Fitting a nanobody to a Holliday junction resolvase

How does a binder grip a surface where positive and negative charges sit right beside greasy side chains? That is the problem at this site on the Holliday junction resolvase of Acidithiobacillus, because covering a charge usually costs energy unless it finds a partner. All structures and binding outcomes here are predicted, not measured.

Target: MSGRRSRNKGSRAERELFGLLADRLGQVVTRNLSQTRDAGCDSLSVPGFAIECKRVETTFQNAWMRQAVEATHSGHEIPVVFYRQSHHPWRAAFRCSDLLNHQAYTGLAHLDLDDAATFMRERVAPC

Starting nanobody: QVQLQESGGGLVQSGGSLRLSCAASRNIDIFDVMGWYRQAPGNQRELVASITSDGVAYYVDSVKGRFTISRDIAENTVYLQMNSLNPEDTAVYYCKGTRVVKGIVENYWGKGTQVTVSS

Backbone model:
């Protein structure tokens, strides 16, 4: 019986990503306590976003965005896929419709970590 | 409980270089991310650079190409090599270690070291 969440590389990658996001998002990042059957994953909540984390050596897979979409709890959460290969920085995939706030856009945009964090920070903080 | 101590700050002329060190009282492998922040008078503390547990570095745009973050696990130390310094780099520099345990972000801060870049 295999479980992707039991892999050491995956669990460490999630902690690494959360640490990097905490550095950039500051106090807008909150601890997520799960009481569901998905409990037991370390998680860090960023309000308004459904985050998927992929630590793999392959190129980006569209199925990862489908997973993130399926993980949203409401129609107003934005799915995002953070992904990384060894010796390369984290990248984030967003739907262009979410970034540009316009349903006519159908593609994905791939941002570096700092740009992704900037978008997320501005969406969760009042201005 | 982990303590972080910065050193290597000082006064340097514009265009000069400094190497900051952050010594940890315990093995730095416990940190998921380590990094450097800085705070100039009248400003908020800001991120400068981060390094992951497997050595991948991230930099803010204002320091890319000039600063290099690195770590030496055997010495329990994280470094910030700062080249081509300009007066806008003047600040107190802080080392930060971040550990994520059971969904809780634990932040460990050093006490800071002053960097002053003149003329």
């Amino acid at each position: 019986m295999s479980g992707r969440r039991s892999r050491n590389k995956g669990s460490r990658a999630e902690r690494e990503l959360f640490g990097l996001l905490a550095d950039r998002l500051g106090q807008v990042v909150t601890r997520n306590l799960s009481q569901t059957r998905d409990a037991g994953c370390d998680s860090l909540s960023v309000p308004g976003f459904a985050i998927e984390c992929k630590r793999v050596e392959t190129t980006f897979q569209n199925a990862w965005m489908r997973q993130a979409v399926e993980a949203t709890h409401s129609g107003h959460e934005i799915p995002v896929v953070f992904y990384r290969q060894s010796h390369h920085p984290w990248r984030a995939a967003f739907r262009c419709s979410d970034l540009l706030n316009h349903q006519a856009y159908t593609g994905l945009a791939h941002l570096d970590l700092d740009d992704a964090a900037t978008f997320m920070r501005e969406r969760v903080a009042p201005c | 409980q982990v303590q972080l101590q910065e050193s290597g700050g000082g006064l340097v002329q514009s265009g000069g270089s400094l190497r900051l060190s952050c010594a940890a009282s315990r093995n730095i492998d416990i940190f998921d991310v380590m990094g450097w922040y800085r705070q100039a008078p009248g400003n908020q503390r800001e991120l400068v650079a981060s390094i992951t547990s497997d050595g991948v570095a991230y930099y803010v745009d204002s320091v890319k190409g000039r600063f290099t973050i690195s770590r030496d696990i055997a010495e329990n130390t994280v470094y910030l090599q700062m080249n081509s310094l300009n007066p806008e780099d003047t600040a107190v520099y802080y080392c930060k270690g971040t550990r994520v345990v059971k969904g809780i972000v634990e932040n460990y801060w050093g006490k800071g070291t002053q960097v002053t870049v003149s003329s």

Numbering runs sequentially along each chain, not by an antibody scheme. Each mutant is compared with its parent, the best design so far.

The first mutant puts tyrosine in place of Ser50 and phenylalanine in place of Asp54 in the nanobody's CDR2 loop, and isoleucine in place of Val100 in CDR3. The old residues respectively hydrogen-bond to target Asp23, form a salt bridge with Arg84 and rest against Arg15. Does predicted binding change at all? Yes, it weakens sharply, and no reliable pose emerges. The lost polar pairings may be responsible.

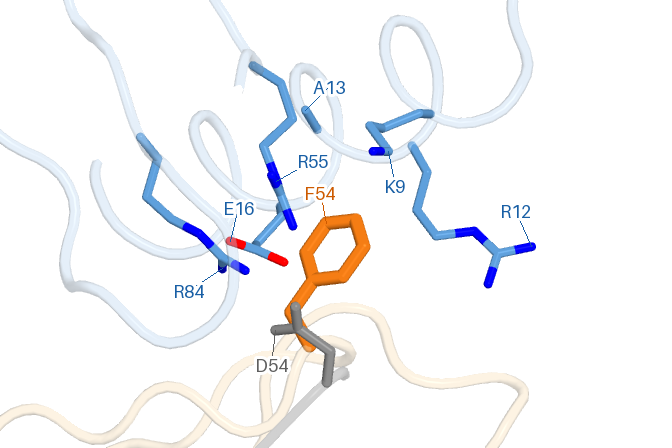
Phenylalanine in place of Asp54, overlaid on the parent's pose near target Glu16 and Arg84, with the old side chain gray, the new one orange and the target blue. Here and below, any dashes link polar atoms that lie close in one sampled model; the description keeps to bonds found in a majority of the models.

In CDR1, Asp32 forms a salt bridge with target Arg15. Is asparagine in place of Asp32 predicted to make a stronger or weaker binder? Much weaker, with no convincing placement on the target. Asparagine is about the same size but neutral, which suggests that the charge matters.

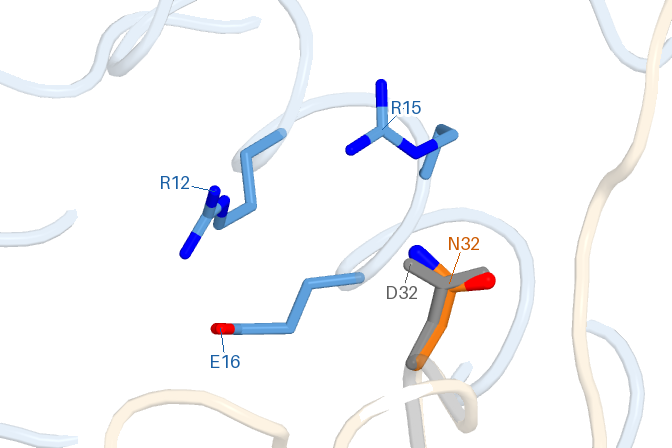
Asparagine in place of Asp32, overlaid on the parent's pose near target Arg12, Arg15 and Glu16.

Next come glutamate in place of Asp32, tyrosine in place of Ser50 and arginine in place of CDR3's Ile104. The first two alter the partners of target Arg15 and Asp23, while Ile104 has no steady contact. Is the modelled binder better, worse or equivalent? Far worse, and its position is uncertain. Keeping the negative charge at 32 is not enough in this combination.

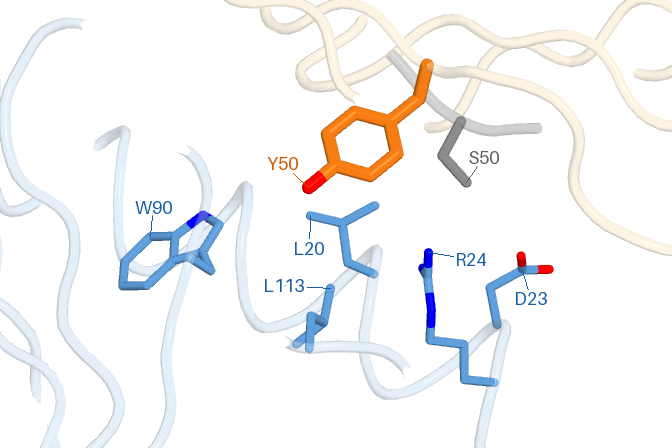
Tyrosine in place of Ser50, near target Leu20, Asp23 and Arg24.

Gly103 in CDR3 only grazes target Asp42, Ser43 and Leu44. Does isoleucine in its place help or harm predicted binding? Neither, really, so the parent stays. The new side chain reaches target Leu33, but that hydrophobic contact seems to bring little net benefit.

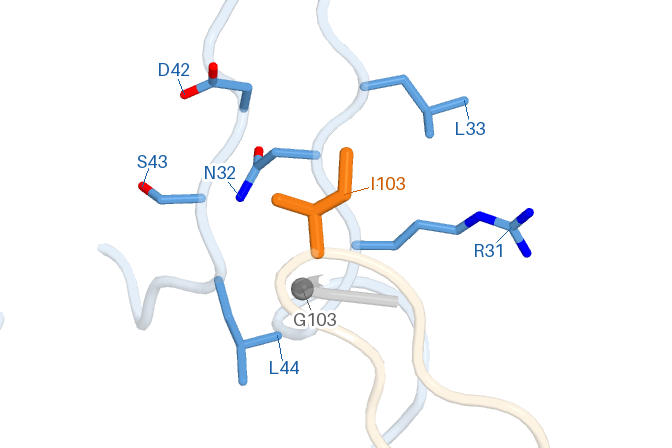
Isoleucine in place of Gly103, near target Leu33, Ser43 and Leu44.

Does glutamine in place of Val100, which leans on target Arg15, do anything to computed binding? Yes, it strengthens it, and this mutant becomes the parent. Glutamine still lies against Arg15, but the pose shifts and the nanobody's framework Tyr37 now packs against target Asp23. The gain may come from that repositioning.

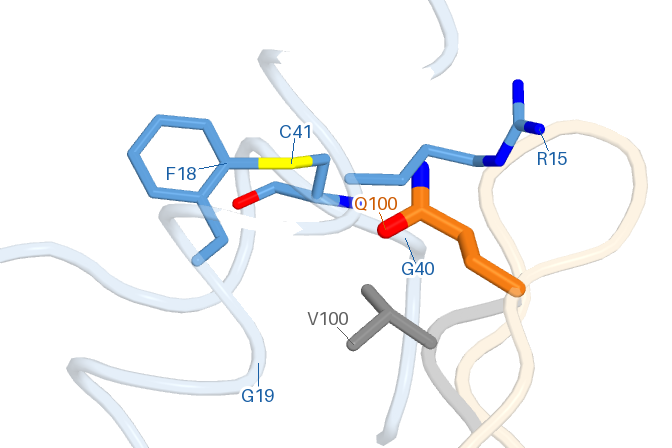
Glutamine in place of Val100, near target Arg15, Phe18 and Gly19.

Now take glutamate in place of Asp29 in CDR1, isoleucine in place of Thr52 in CDR2, and valine back in place of Gln100. The outgoing residues respectively brush target Arg12, contact Glu16 and contact Arg15. Is the predicted binder stronger or weaker? Much stronger, and all three substitutions carry into the new parent.

Glu29 has no steady contact and Val100 still meets Arg15, while Ile52 spans target Glu16, Leu20 and Arg84. As the pose shifts, binder Ser53 gains a hydrogen bond to Glu16. Binder Asp54 gains one to the backbone of target His87 and escapes the like charge of Glu16, although framework Tyr37 and Leu47 lose their packing against Asp23. Isoleucine's larger nonpolar surface plausibly seats CDR2 better, but no mutant tests it alone.

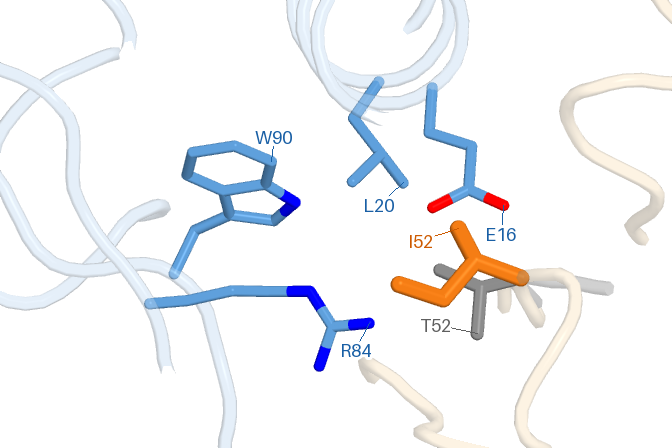
Isoleucine in place of Thr52, near target Glu16, Leu20, Arg84 and Trp90.

Consider glycine in place of Ser50, with lysines in place of Asp54 and Tyr58, all in CDR2. Ser50 now only skims the target, and Asp54 pairs with Arg84. Tyr58 covers target Leu20, Pro89 and Leu113 and hydrogen-bonds to the Trp90 backbone. Is the prediction better, worse or equivalent? Far worse, with no dependable pose. Positive charges probably suit neither a spot beside arginine nor a hydrophobic patch.

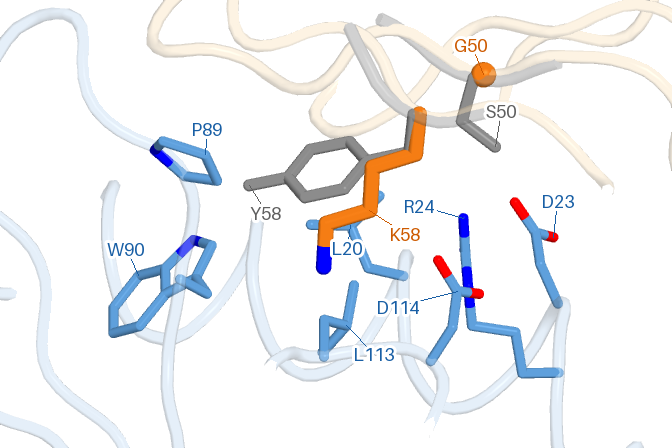
Lysine in place of Tyr58 and glycine in place of Ser50, overlaid on the parent's pose near target Leu20, Asp23 and Pro89.

Does tryptophan in place of Tyr58, over that same patch, help or harm modelled binding? It harms it. The larger ring contacts target Arg24 and hydrogen-bonds to Asp114 instead. Binder Asp32 gains a salt bridge with Arg12, while Leu47 loses contact with Arg24. The new interactions apparently fail to repay what tyrosine supplies.

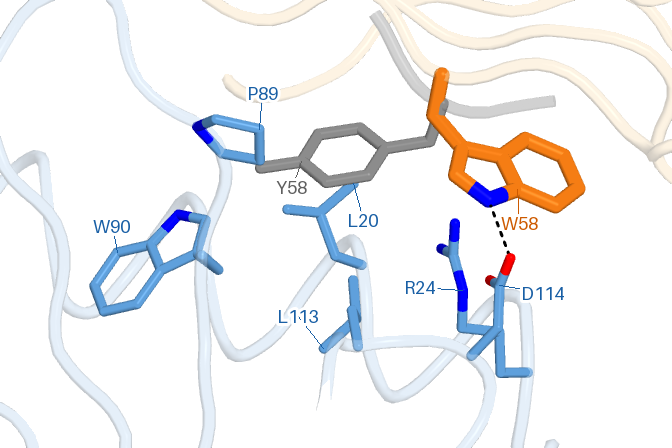
Tryptophan in place of Tyr58, near target Arg24, Leu113 and Asp114.

Asp54 holds both target Arg84 and the His87 backbone. Does serine in its place affect predicted binding? Yes, it weakens it greatly, leaving the complex ill defined. Serine can hydrogen-bond but cannot form a salt bridge, so the missing charge is the likely cause.

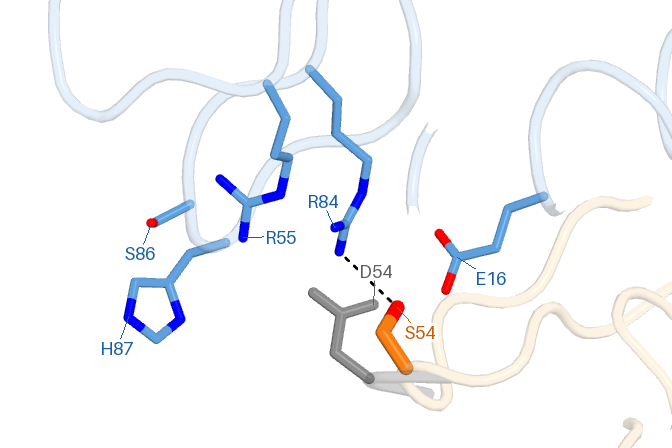
Serine in place of Asp54, near target Arg84, Ser86 and His87.

Another mutant has phenylalanine in place of Ile52, proline in place of Asp54 and leucine in place of Gly103. Ile52 and Asp54 both engage target Arg84, while Gly103 brushes Ser43 and Leu44. Is computed binding stronger or weaker? Much weaker, with no trustworthy pose. Losing the aspartate could suffice, though the bulky ring may also crowd the interface.

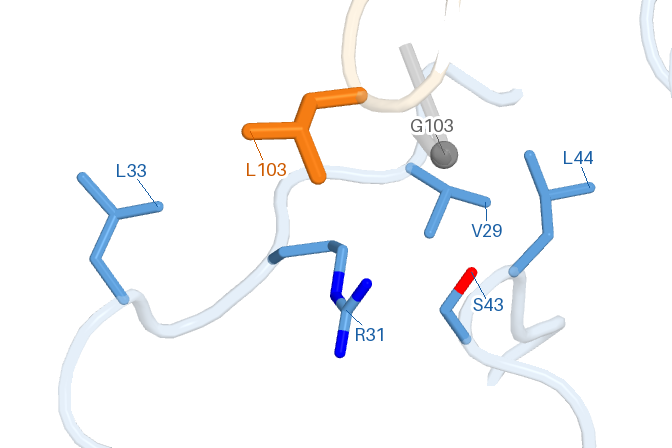
Leucine in place of Gly103, overlaid on the parent's pose near target Leu33, Ser43 and Leu44.

Suppose leucines go in place of Ser50, near target Asp23, and Tyr58, on the hydrophobic patch, with isoleucine in place of Val100, beside Arg15. Is the expected binder better, worse or equivalent? Far worse, and it cannot be placed with confidence. Perhaps leucine cannot replace tyrosine's ring and hydroxyl, but the other substitutions may share the blame.

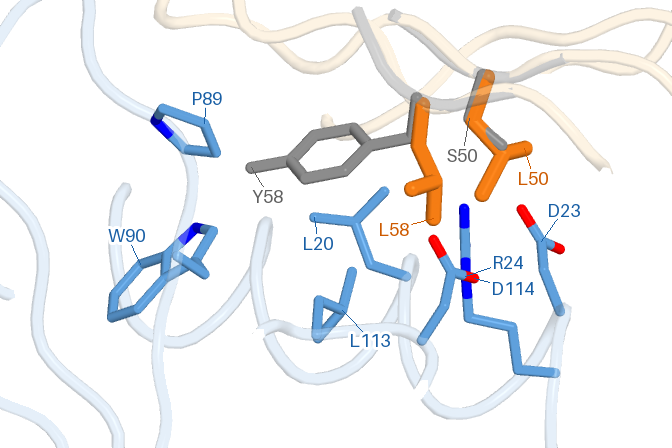
Leucines in place of Tyr58 and Ser50, overlaid on the parent's pose near target Leu20, Pro89 and Leu113.

Glutamate in place of Asp32 lengthens the partner of target Arg15, and phenylalanine in place of Tyr58 removes the hydroxyl by Trp90. With them comes serine in place of CDR3's Thr98, which grazes target Gly19 and Asp23. Does the set help or harm predicted binding? It harms it badly, and no clear pose results. Even conservative substitutions may upset closely fitted polar contacts.

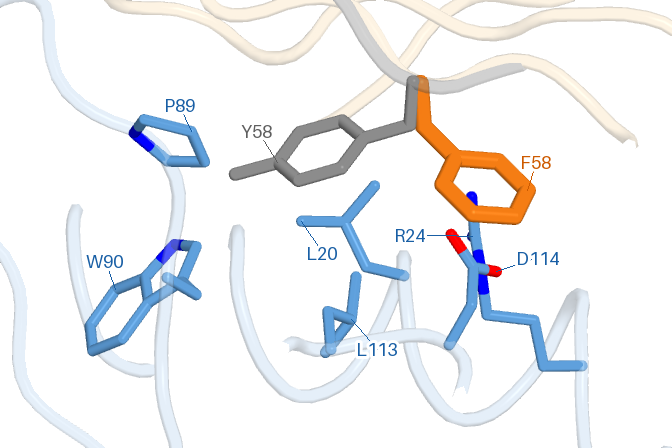
Phenylalanine in place of Tyr58, overlaid on the parent's pose near target Pro89, Trp90 and Leu113.

Lys96 in CDR3 forms a salt bridge with target Asp23, which Ser50 skims, and Val100 meets Arg15. Do glycine in place of Ser50, histidine in place of Lys96 and threonine in place of Val100 alter modelled binding? Yes, they weaken it severely, and the placement becomes unreliable. Histidine is mostly neutral, so the lost salt bridge is one suspect.

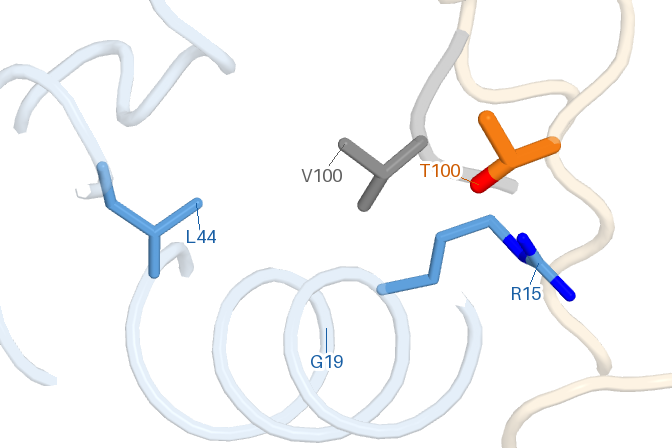
Threonine in place of Val100, near target Arg15, Gly19 and Leu44.

Now try tryptophan in place of Ser50, glutamate in place of Val100 and tyrosine in place of Gly103. Of the old residues, only Val100 makes firm contact, with target Arg15. Is predicted binding stronger or weaker? Far weaker. There is no credible pose to explain why, though tryptophan may be too large for serine's space.

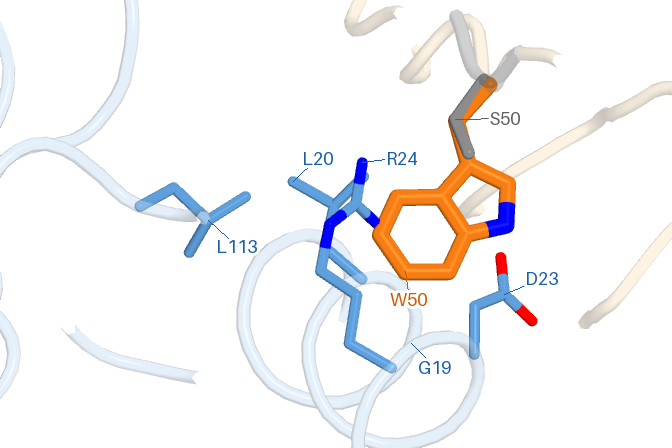
Tryptophan in place of Ser50, overlaid on the parent's pose near target Leu20, Asp23 and Arg24.

Is valine in place of Tyr58, which spans target Leu20, Pro89, Trp90 and Leu113, predicted to be better, worse or equivalent? Far worse. Only the Leu113 contact survives, probably because valine is too short to cover the patch and has no hydroxyl to offer the backbone.

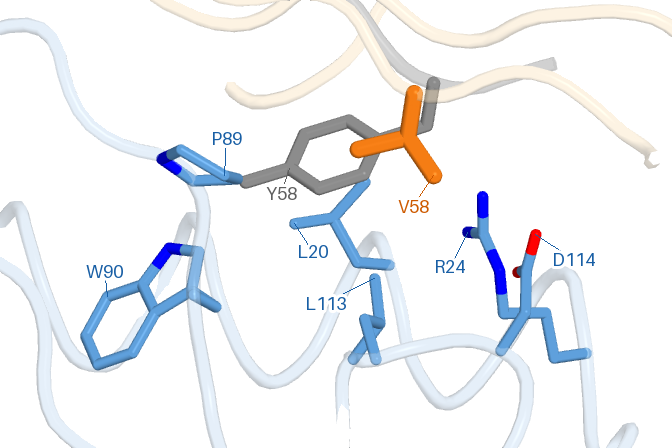
Valine in place of Tyr58, near target Leu20, Pro89, Trp90 and Leu113.

The best design overall is the sixth mutant, predicted to bind far better than the start and with a confidently modelled interface. Its net substitutions are glutamate in place of Asp29 and isoleucine in place of Thr52.

Final nanobody: QVQLQESGGGLVQSGGSLRLSCAASRNIEIFDVMGWYRQAPGNQRELVASIISDGVAYYVDSVKGRFTISRDIAENTVYLQMNSLNPEDTAVYYCKGTRVVKGIVENYWGKGTQVTVSS

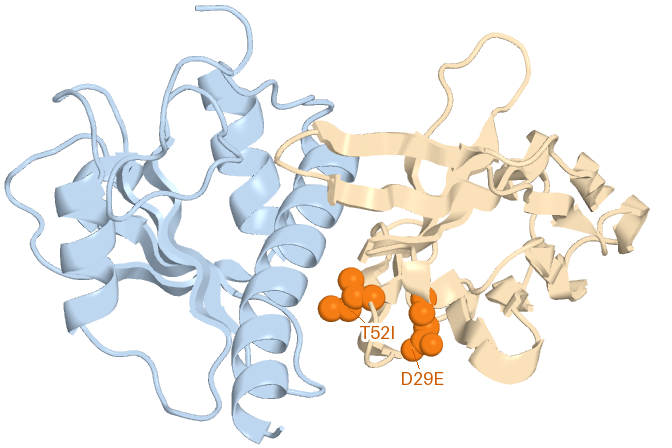
The final complex, with the target pale blue, the nanobody pale orange and its changed side chains, Glu29 and Ile52, as orange spheres.

The predictions favor matched charges around a hydrophobic center. Binder Asp32 pairs with target Arg15, Asp54 with Arg84, and Lys96 with Asp23, and single substitutions support the first two. Binder Val33, Ile52 and Tyr58 gather around target Leu20. At 58, tyrosine combines packing with a backbone hydrogen bond and outperforms both tryptophan and valine. Position 100 can take valine or glutamine, and isoleucine at 103 adds little.

The changes to avoid are neutralizing Asp32 or Asp54 and replacing Tyr58. Keeping Ser50 also looks prudent, since every mutant that alters it fares badly, although none alters it alone.